The target was a helix-turn-helix type 11 domain-containing protein from Halobacteria, possibly just one domain of it. Its site combined an acidic loop and helix with strands bearing valines and a lysine.

Target sequence: MSDGPGRKPTVTDDDILDIFRSSSDPVLTTSEVASHFDITHRGVRDRLEKLEQEGILECKKVGARGMVWWYPGNTSTR

The starting binder was a nanobody: DVQLVESGGGLVQAGGSLRLSCAASGFTIRNAWMYWGRQAPGKGREWVSGILDDDGILAYASSVKGRFTISRDNAKNTLYLQMNNLKPEDTALYYCARVQYDEEEGDLERYWGQGTQVTVSS

Co-folded model of the target and the binder:
């Protein structure tokens, strides 16, 4: 109780990947992923970009400033 | 206005095949992100197969890979799902969906059809 309400849990890469594993949609925006966590939108985007650079996630730029993501390890591709 | 009309469902024996169609209007499917989803009674919605961009990147859920084939006919503006070797656990309402990035809202806009029922008997 004493160390509760002001602290946020550490968000792991597996926590992020679990959002994709449990999603009913094959693709998610940065904002949709971020809605599951109490970290900044920028912090989520940095984590997603890291996972993409590691080849774990893939992404595509949409519109002027948007980004969508998907998890190939959770799906079959061509 | 976006409309998606699914057809081709029905009652089929296990091991059988069906081809679902999704006639689209109000947009051109050539460049659209589209997928088939399904929902069995009492269960959550799950995606089944998708075309994820205008390059035709195809994805299949592991439960249907090798049995289902997604395709589109751009001249007819229609998305298809060929379902082979059907099993009783494939029984569900099948719907097609369109996903589009909404620049003004900064989020994905999702539109779903009404669905077509597929019932697989043993």
């Amino acid at each position: 109780m004493s160390d509760g309400p002001g602290r946020k849990p550490t968000v792991t890469d597996d926590d992020i990947l679990d959002i994709f594993r449990s999603s009913s949609d094959p693709v998610l925006t940065t904002s949709e992923v971020a809605s599951h966590f109490d970290i900044t939108h920028r912090g989520v985007r940095d984590r997603l970009e890291k996972l993409e650079q590691e080849g774990i996630l893939e992404c595509k730029k949409v519109g002027a400033r948007g980004m969508v993501w998907w998890y190939p390890g959770n799906t079959s591709t061509r | 206005d976006v409309q998606l009309v699914e057809s081709g469902g029905g009652l089929v024996q296990a091991g059988g095949s069906l081809r679902l169609s999704c006639a689209a209007s109000g947009f051109t499917i050539r460049n659209a992100w589209m997928y088939w989803g399904r929902q069995a009674p009492g269960k959550g919605r799950e995606w089944v197969s998708g075309i994820l961009d205008d390059d035709g990147i195809l994805a299949y859920a592991s439960s249907v890979k090798g049995r289902f084939t997604i395709s589109r006919d751009n001249a007819k503006n229609t998305l298809y799902l060929q379902m082979n070797n059907l099993k009783p656990e494939d029984t569900a309402l099948y719907y097609c969906a369109r996903v589009q990035y909404d620049e003004e809202e900064g989020d994905l806009e999702r539109y779903w059809g009404q669905g077509t029922q597929v019932t697989v008997s043993s």

Residues are numbered sequentially along each chain, not by an antibody scheme. Initially, the nanobody's Trp33, in CDR1, lay against the target's strands, and Asp53, in CDR2, paired with target Lys60. CDR3 contributed Tyr101, Glu103, Leu108 and Arg110, while framework Trp47 covered the target loop around Asp25. All structures and binding effects described here came from computation rather than experiment. Each variant was made from, and compared with, the best design so far, called the working design.

## Variant 1: positions 54, 108 and 110

This variant put asparagine in place of Asp54, phenylalanine in place of Leu108 and alanine in place of Arg110. Asp54 had no stable contact, Leu108 rested on target Leu28, Thr29 and Val68, and Arg110 formed salt bridges with target Asp25 and Glu32.

Predicted affinity fell, and the complex could not be modelled reliably. Losing the salt bridges was a plausible cause, though the swaps were not separated.

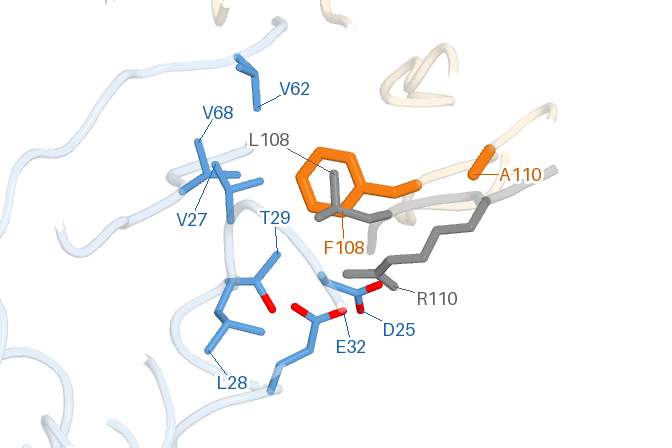
Phenylalanine in place of Leu108 and alanine in place of Arg110, with old side chains gray, new ones orange and target residues, including Asp25, Thr29 and Glu32, blue. The close-ups each come from a single predicted structure, whose polar contacts are dashed; the text counts only contacts that most of the models share.

## Variant 2: positions 29, 58 and 107

The binder received phenylalanine in place of Ile29, isoleucine in place of Leu58 and glutamate in place of Asp107. Ile29 had no lasting contact, Leu58 grazed target Thr77 and Arg78, and Asp107 sat near the similarly charged target Glu32.

Predicted affinity held about level. None of the new residues engaged the target consistently, although binder Arg110 gained a hydrogen bond to the backbone of target Val27.

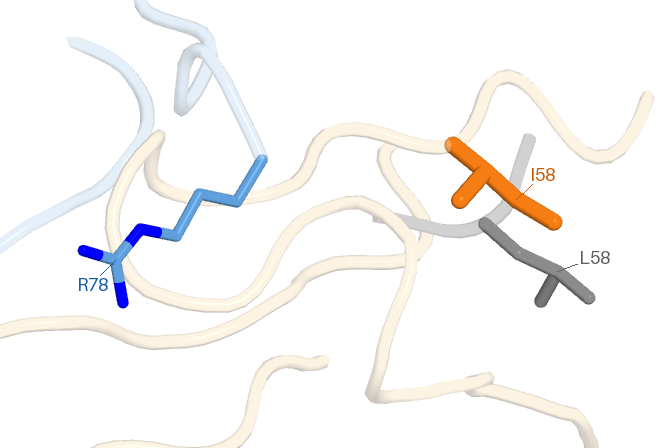
Isoleucine in place of Leu58, near target Arg78.

## Variant 3: position 53

Glutamate went in place of Asp53, the binder's salt-bridge partner for target Lys60.

There was little change in predicted affinity. Glutamate kept both the packing and the bridge, suggesting that the flexible lysine could accommodate either length of acid.

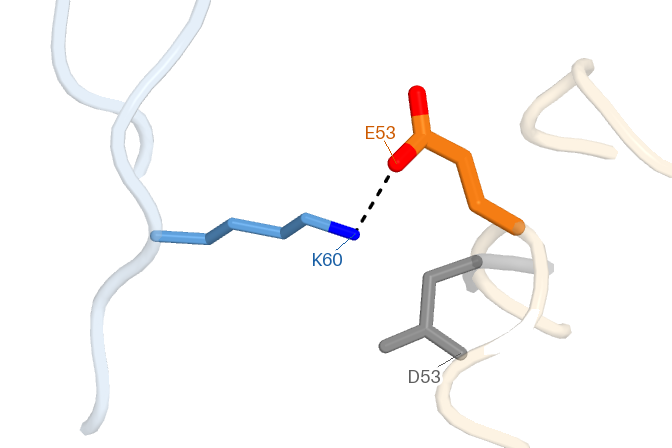
Glutamate in place of Asp53, beside target Lys60.

## Variant 4: positions 33 and 52

Leucine in place of Trp33 came with tyrosine in place of Leu52. The tryptophan had covered target Lys60, Val62 and Val68, while Leu52, in CDR2, only brushed target Val27.

The pair left predicted affinity about the same. Leu33 met target Val27, Tyr52 lay against target Lys60 and Trp70, and binder Tyr101 lost target Gly63. The added ring may have offset the one removed.

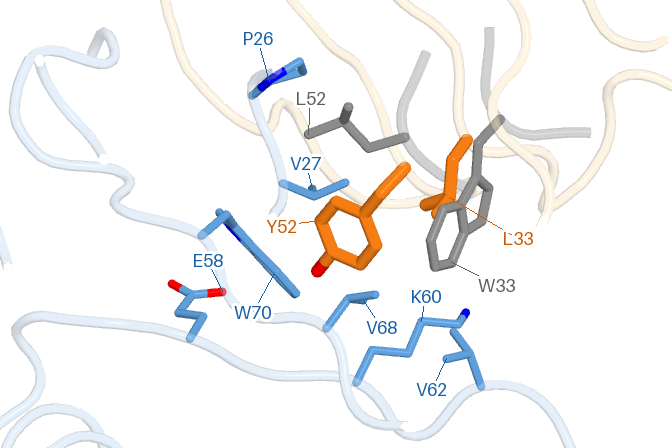
Leucine in place of Trp33 and tyrosine in place of Leu52, among target Val27, Lys60, Val62 and Trp70.

## Variant 5: position 52

The only swap was isoleucine in place of Leu52, which lightly touched target Val27.

Predicted affinity scarcely moved. Isoleucine reached target Trp70, but trading one small hydrophobic contact for another apparently offered little.

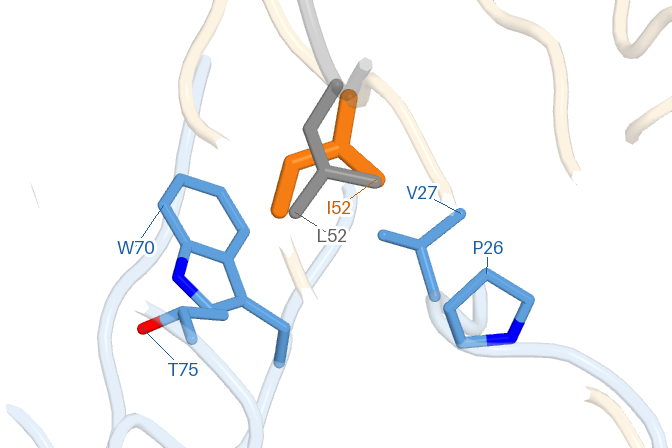
Isoleucine in place of Leu52, with target Val27 and Trp70.

## Variant 6: positions 101 and 110

CDR3 took serine in place of Tyr101 and asparagine in place of Arg110. The tyrosine had lain across target Val62, Gly63 and Gly66, and the arginine had paired with target Asp25 and Glu32.

The result was a fall in predicted affinity, with no dependable binding geometry. Short polar side chains probably could replace neither the ring's surface nor the positive charge, but either loss might have dominated.

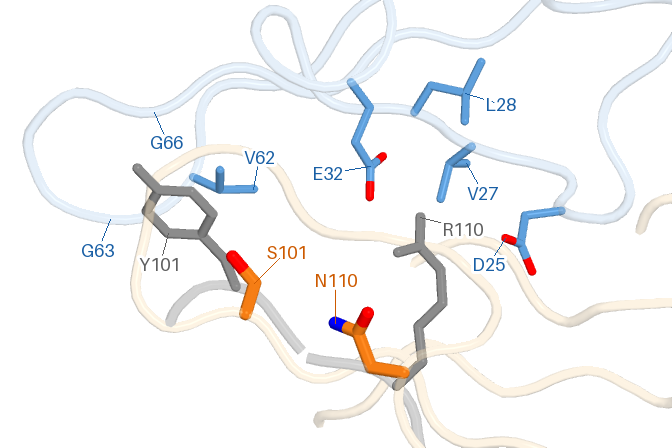
Serine in place of Tyr101 and asparagine in place of Arg110, overlaid on the earlier design's pose near target Asp25, Glu32 and Val62.

## Variant 7: position 107

Tyrosine was put in place of Asp107, the CDR3 acid close to Glu32 on the target's helix.

Predicted affinity rose, and this became the working design. Tyr107 settled against target Ser31 and Glu32, probably replacing repulsion with useful packing. Elsewhere, binder Asp55 gained a salt bridge to target Lys60, binder Tyr101 reached target Thr29, and binder Glu103 hydrogen-bonded to the backbone of target Arg65. Binder Leu108 lost contact with target Val68.

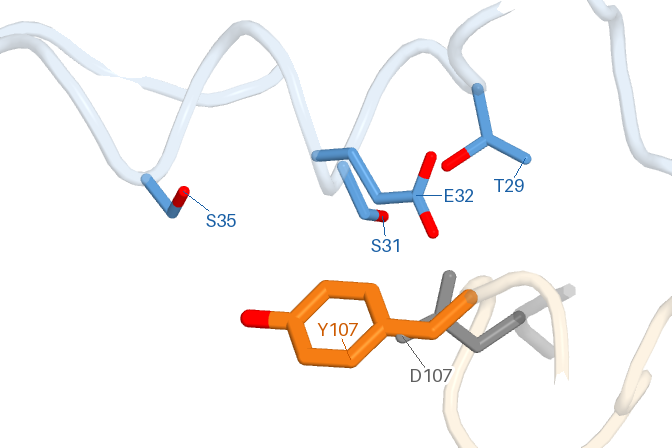
Tyrosine in place of Asp107, near target Thr29, Ser31, Glu32 and Ser35.

## Variant 8: positions 58 and 107

Isoleucine in place of Leu58 accompanied leucine in place of Tyr107. Leu58 had skimmed target Ser76, while Tyr107 had leaned on target Ser31 and Glu32.

Together they lowered predicted affinity. Ile58 remained marginal and Leu107 touched the same residues as tyrosine, so the contacts alone did not explain the fall. A broad ring may have suited this polar surface better, though neither swap was isolated.

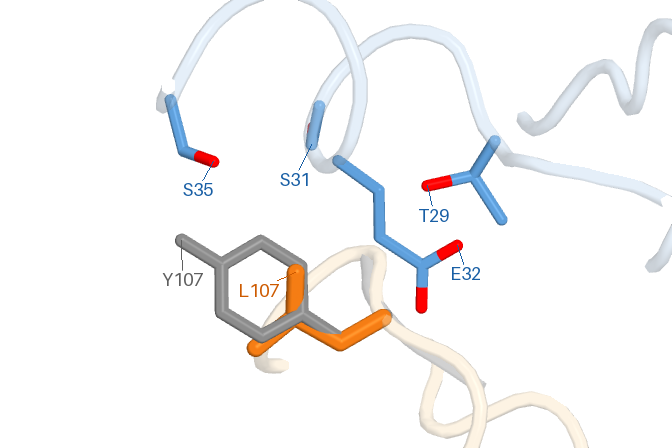
Leucine in place of Tyr107, beside target Ser31 and Glu32.

## Variant 9: positions 33 and 105

This variant had tyrosine in place of Trp33 and serine in place of Glu105. Trp33 had by now been touching target Val27, Val62 and Val68, and Glu105, in CDR3, just reached target Ser31.

Predicted affinity rose, and both swaps were carried forward. Yet Tyr33 made no stable contact and Ser105 only grazed Ser31, leaving the gain unexplained by contacts. Removing a negative charge near the target's acidic helix was one possible reason.

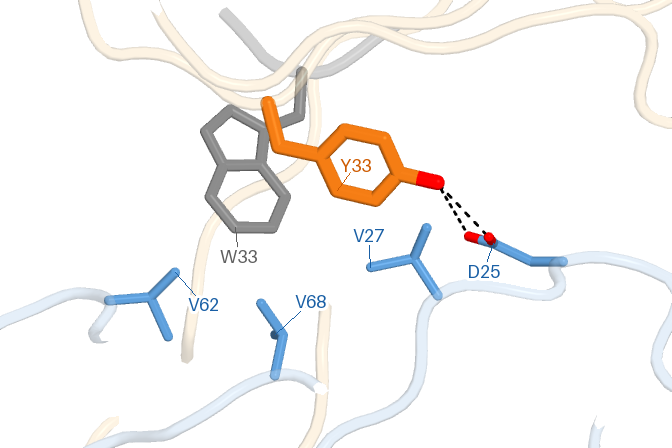
Tyrosine in place of Trp33, with target Val27, Val62 and Val68.

## Variant 10: position 101

Leucine went in place of Tyr101, which spanned target Thr29, Val62, Gly63 and Gly66.

With this swap, predicted affinity fell. Leucine retained only Val62. Glycines leave the backbone exposed, and a flat ring probably covered that surface better than a shorter, branched side chain.

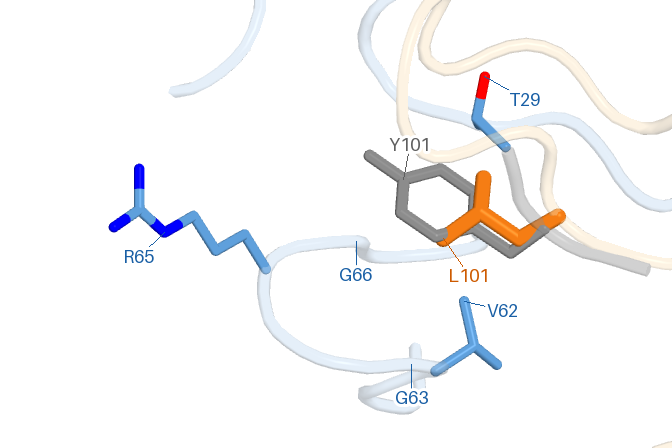
Leucine in place of Tyr101, near target Thr29, Val62, Gly63 and Gly66.

## Variant 11: position 110

The binder took lysine in place of Arg110, which bridged to target Asp25 and Glu32.

Predicted affinity was essentially unchanged, so arginine stayed. Lysine kept only the Asp25 bridge, while binder Tyr33 picked up target Val68. A positive charge beside Asp25 seemed sufficient.

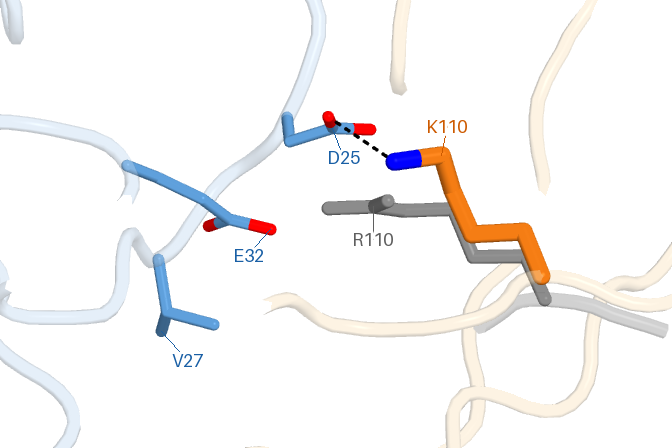
Lysine in place of Arg110, with target Asp25 and Glu32.

## Variant 12: position 33

Tryptophan returned in place of Tyr33, which lacked a consistent target contact.

Predicted affinity stayed about where it was, and the working design kept tyrosine. Trp33 regained target Val27, Val62 and Val68. In the binder's framework, Trp47 touched target Asn74, and Trp47 and Tyr60 made backbone hydrogen bonds with target Ser24 and Asn74, respectively. Since either ring served equally, Ser105 looked the likelier source of the rise in variant 9.

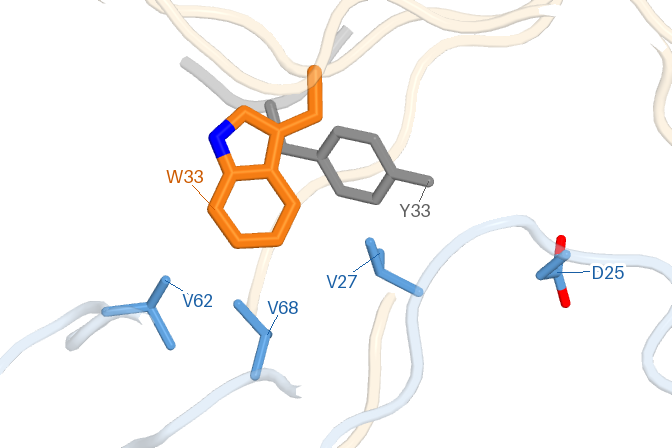
Tryptophan in place of Tyr33, with target Val27, Val62 and Val68.

## Variant 13: positions 33, 53 and 110

Tryptophan in place of Tyr33 was combined with glycine in place of Asp53 and lysine in place of Arg110. Tyr33 had no steady partner, Asp53 paired with target Lys60, and Arg110 paired with target Asp25 and Glu32.

Predicted affinity rose sharply, and all three swaps entered the working design. Trp33 covered target Lys60, Val62 and Val68, Lys110 bridged to target Asp25, and Gly53 made no lasting contact. The binder's backbone gained hydrogen bonds from Leu52 to target Lys60 and from Gly56 to the backbone of target Arg78, and its Trp47 reached target Asn74. Binder Leu52, Glu103 and Leu108 lost packing against target Trp70, Gly63 and Glu32, respectively.

The tryptophan and lysine swaps had each been neutral alone, which pointed to glycine or to the combination. Glycine's flexibility may have let CDR2 fit more closely, but it was never tested by itself.

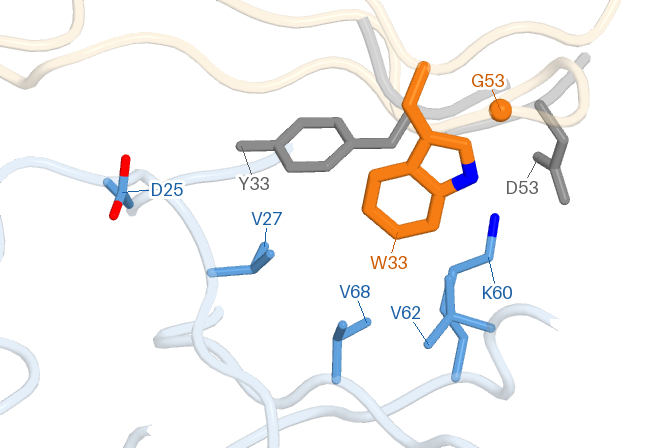
Tryptophan in place of Tyr33 and glycine in place of Asp53, near target Lys60, Val62 and Val68.

## Variant 14: position 56

Tyrosine went in place of Gly56, whose backbone was hydrogen-bonded to that of target Arg78.

No clear shift in predicted affinity followed, and glycine remained. Tyr56 preserved the bond and added packing against target Thr77, while binder Glu103 lost its bond to target Arg65. The backbone pairing apparently did not require glycine here.

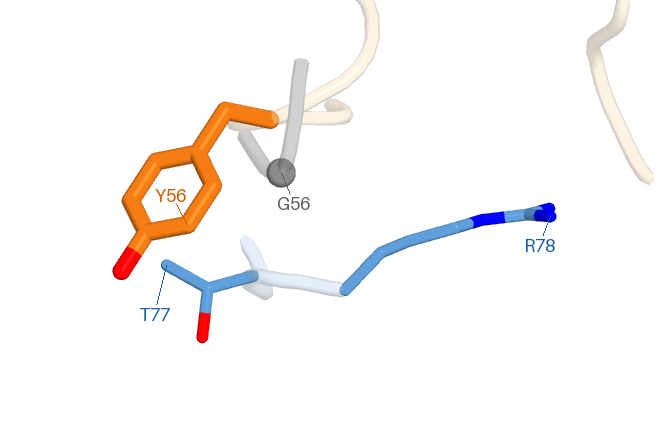
Tyrosine in place of Gly56, beside target Thr77 and Arg78.

## Variant 15: positions 56, 101 and 108

The swaps were leucine in place of Gly56, glutamine in place of Tyr101 and arginine in place of Leu108. Gly56 had bonded to target Arg78, and Tyr101 had covered target Thr29, Val62 and Gly66. Leu108 had touched Thr29, with its backbone hydrogen-bonded to target Glu32.

Predicted affinity fell steeply, and no trustworthy arrangement emerged. Making two CDR3 packing residues polar or charged probably disrupted the interface, although the blame could not be apportioned.

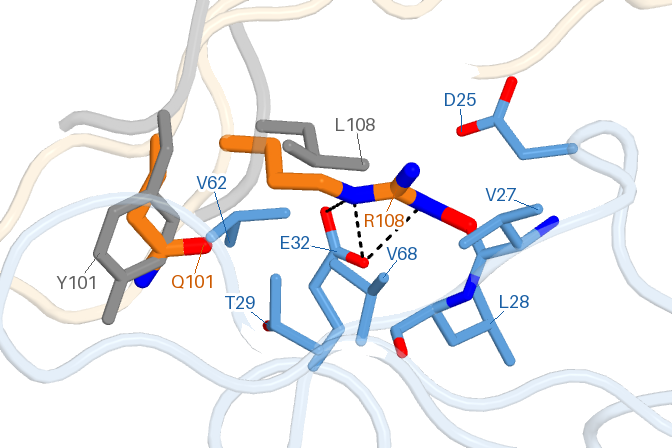
Glutamine in place of Tyr101 and arginine in place of Leu108, among target Thr29, Glu32, Val62 and Val68.

## Variant 16: position 107

Glutamate was put in place of Tyr107, which rested on target Ser31 and Glu32.

This lowered predicted affinity. Glu107 still touched Glu32 but set like charges together, which probably brought back repulsion. The hydrogen bonds from binder Gly56 and Glu103 to target Arg78 and Arg65 also disappeared.

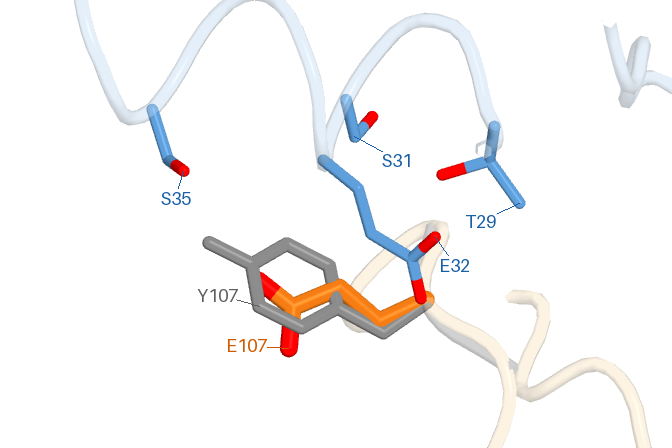
Glutamate in place of Tyr107, near target Ser31 and Glu32.

## Variant 17: position 101

Alanine went in place of Tyr101, the ring over target Thr29, Val62 and Gly66.

Predicted affinity fell. Like leucine earlier, alanine held only Val62. Binder Gly56, Ile57 and Lys65 also lost contacts with target Arg78, Thr75 and Gly73, respectively, suggesting that the ring helped position the wider interface.

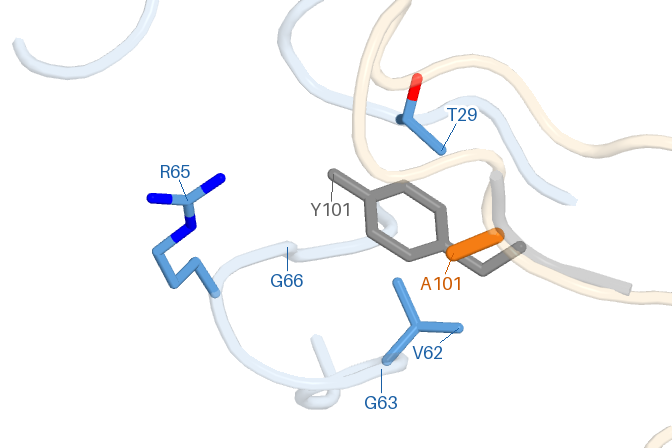
Alanine in place of Tyr101, with target Thr29, Val62 and Gly66.

## What the predictions favored

The best design was variant 13, whose predicted affinity was far above the start's and whose interface was modelled with confidence. It differed from the starting nanobody by Gly53, Ser105, Tyr107 and Lys110.

Final sequence: DVQLVESGGGLVQAGGSLRLSCAASGFTIRNAWMYWGRQAPGKGREWVSGILGDDGILAYASSVKGRFTISRDNAKNTLYLQMNNLKPEDTALYYCARVQYDEESGYLEKYWGQGTQVTVSS

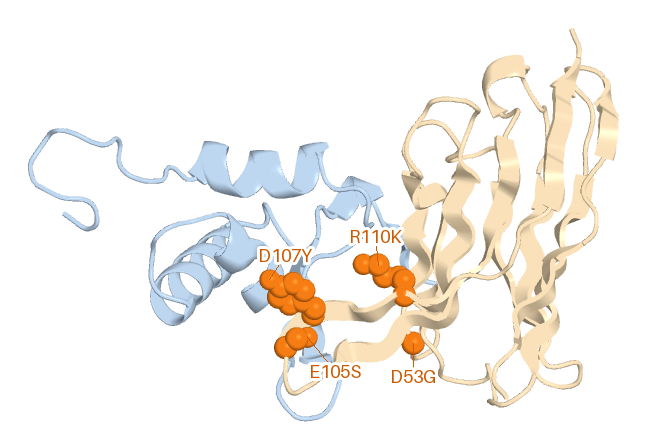
The final complex, with the target pale blue, the binder pale orange and side chains that differ from the start as orange spheres.

In CDR3, the predictions favored tyrosine at 101 over target Val62 and its neighboring glycine-rich turn, tyrosine at 107 against target Ser31 and Glu32, and either arginine or lysine at 110 facing target Asp25. Leucine at 108 and uncharged serine at 105 also seemed suitable, on less direct evidence. Binder position 33, facing the target's valines, tolerated several side chains, with tryptophan in the best combination.

That combination also had glycine at 53, framework Trp47 over the target's Asp25 loop, and backbone hydrogen bonds from binder Gly56, Leu58 and Tyr60 to target Arg78, Ser76 and Asn74. The predictions argued against an acid at binder position 107 and against giving up the ring at 101. Less certainly, because those swaps never came alone, they also disfavored replacing Leu108 or removing the positive charge at 110.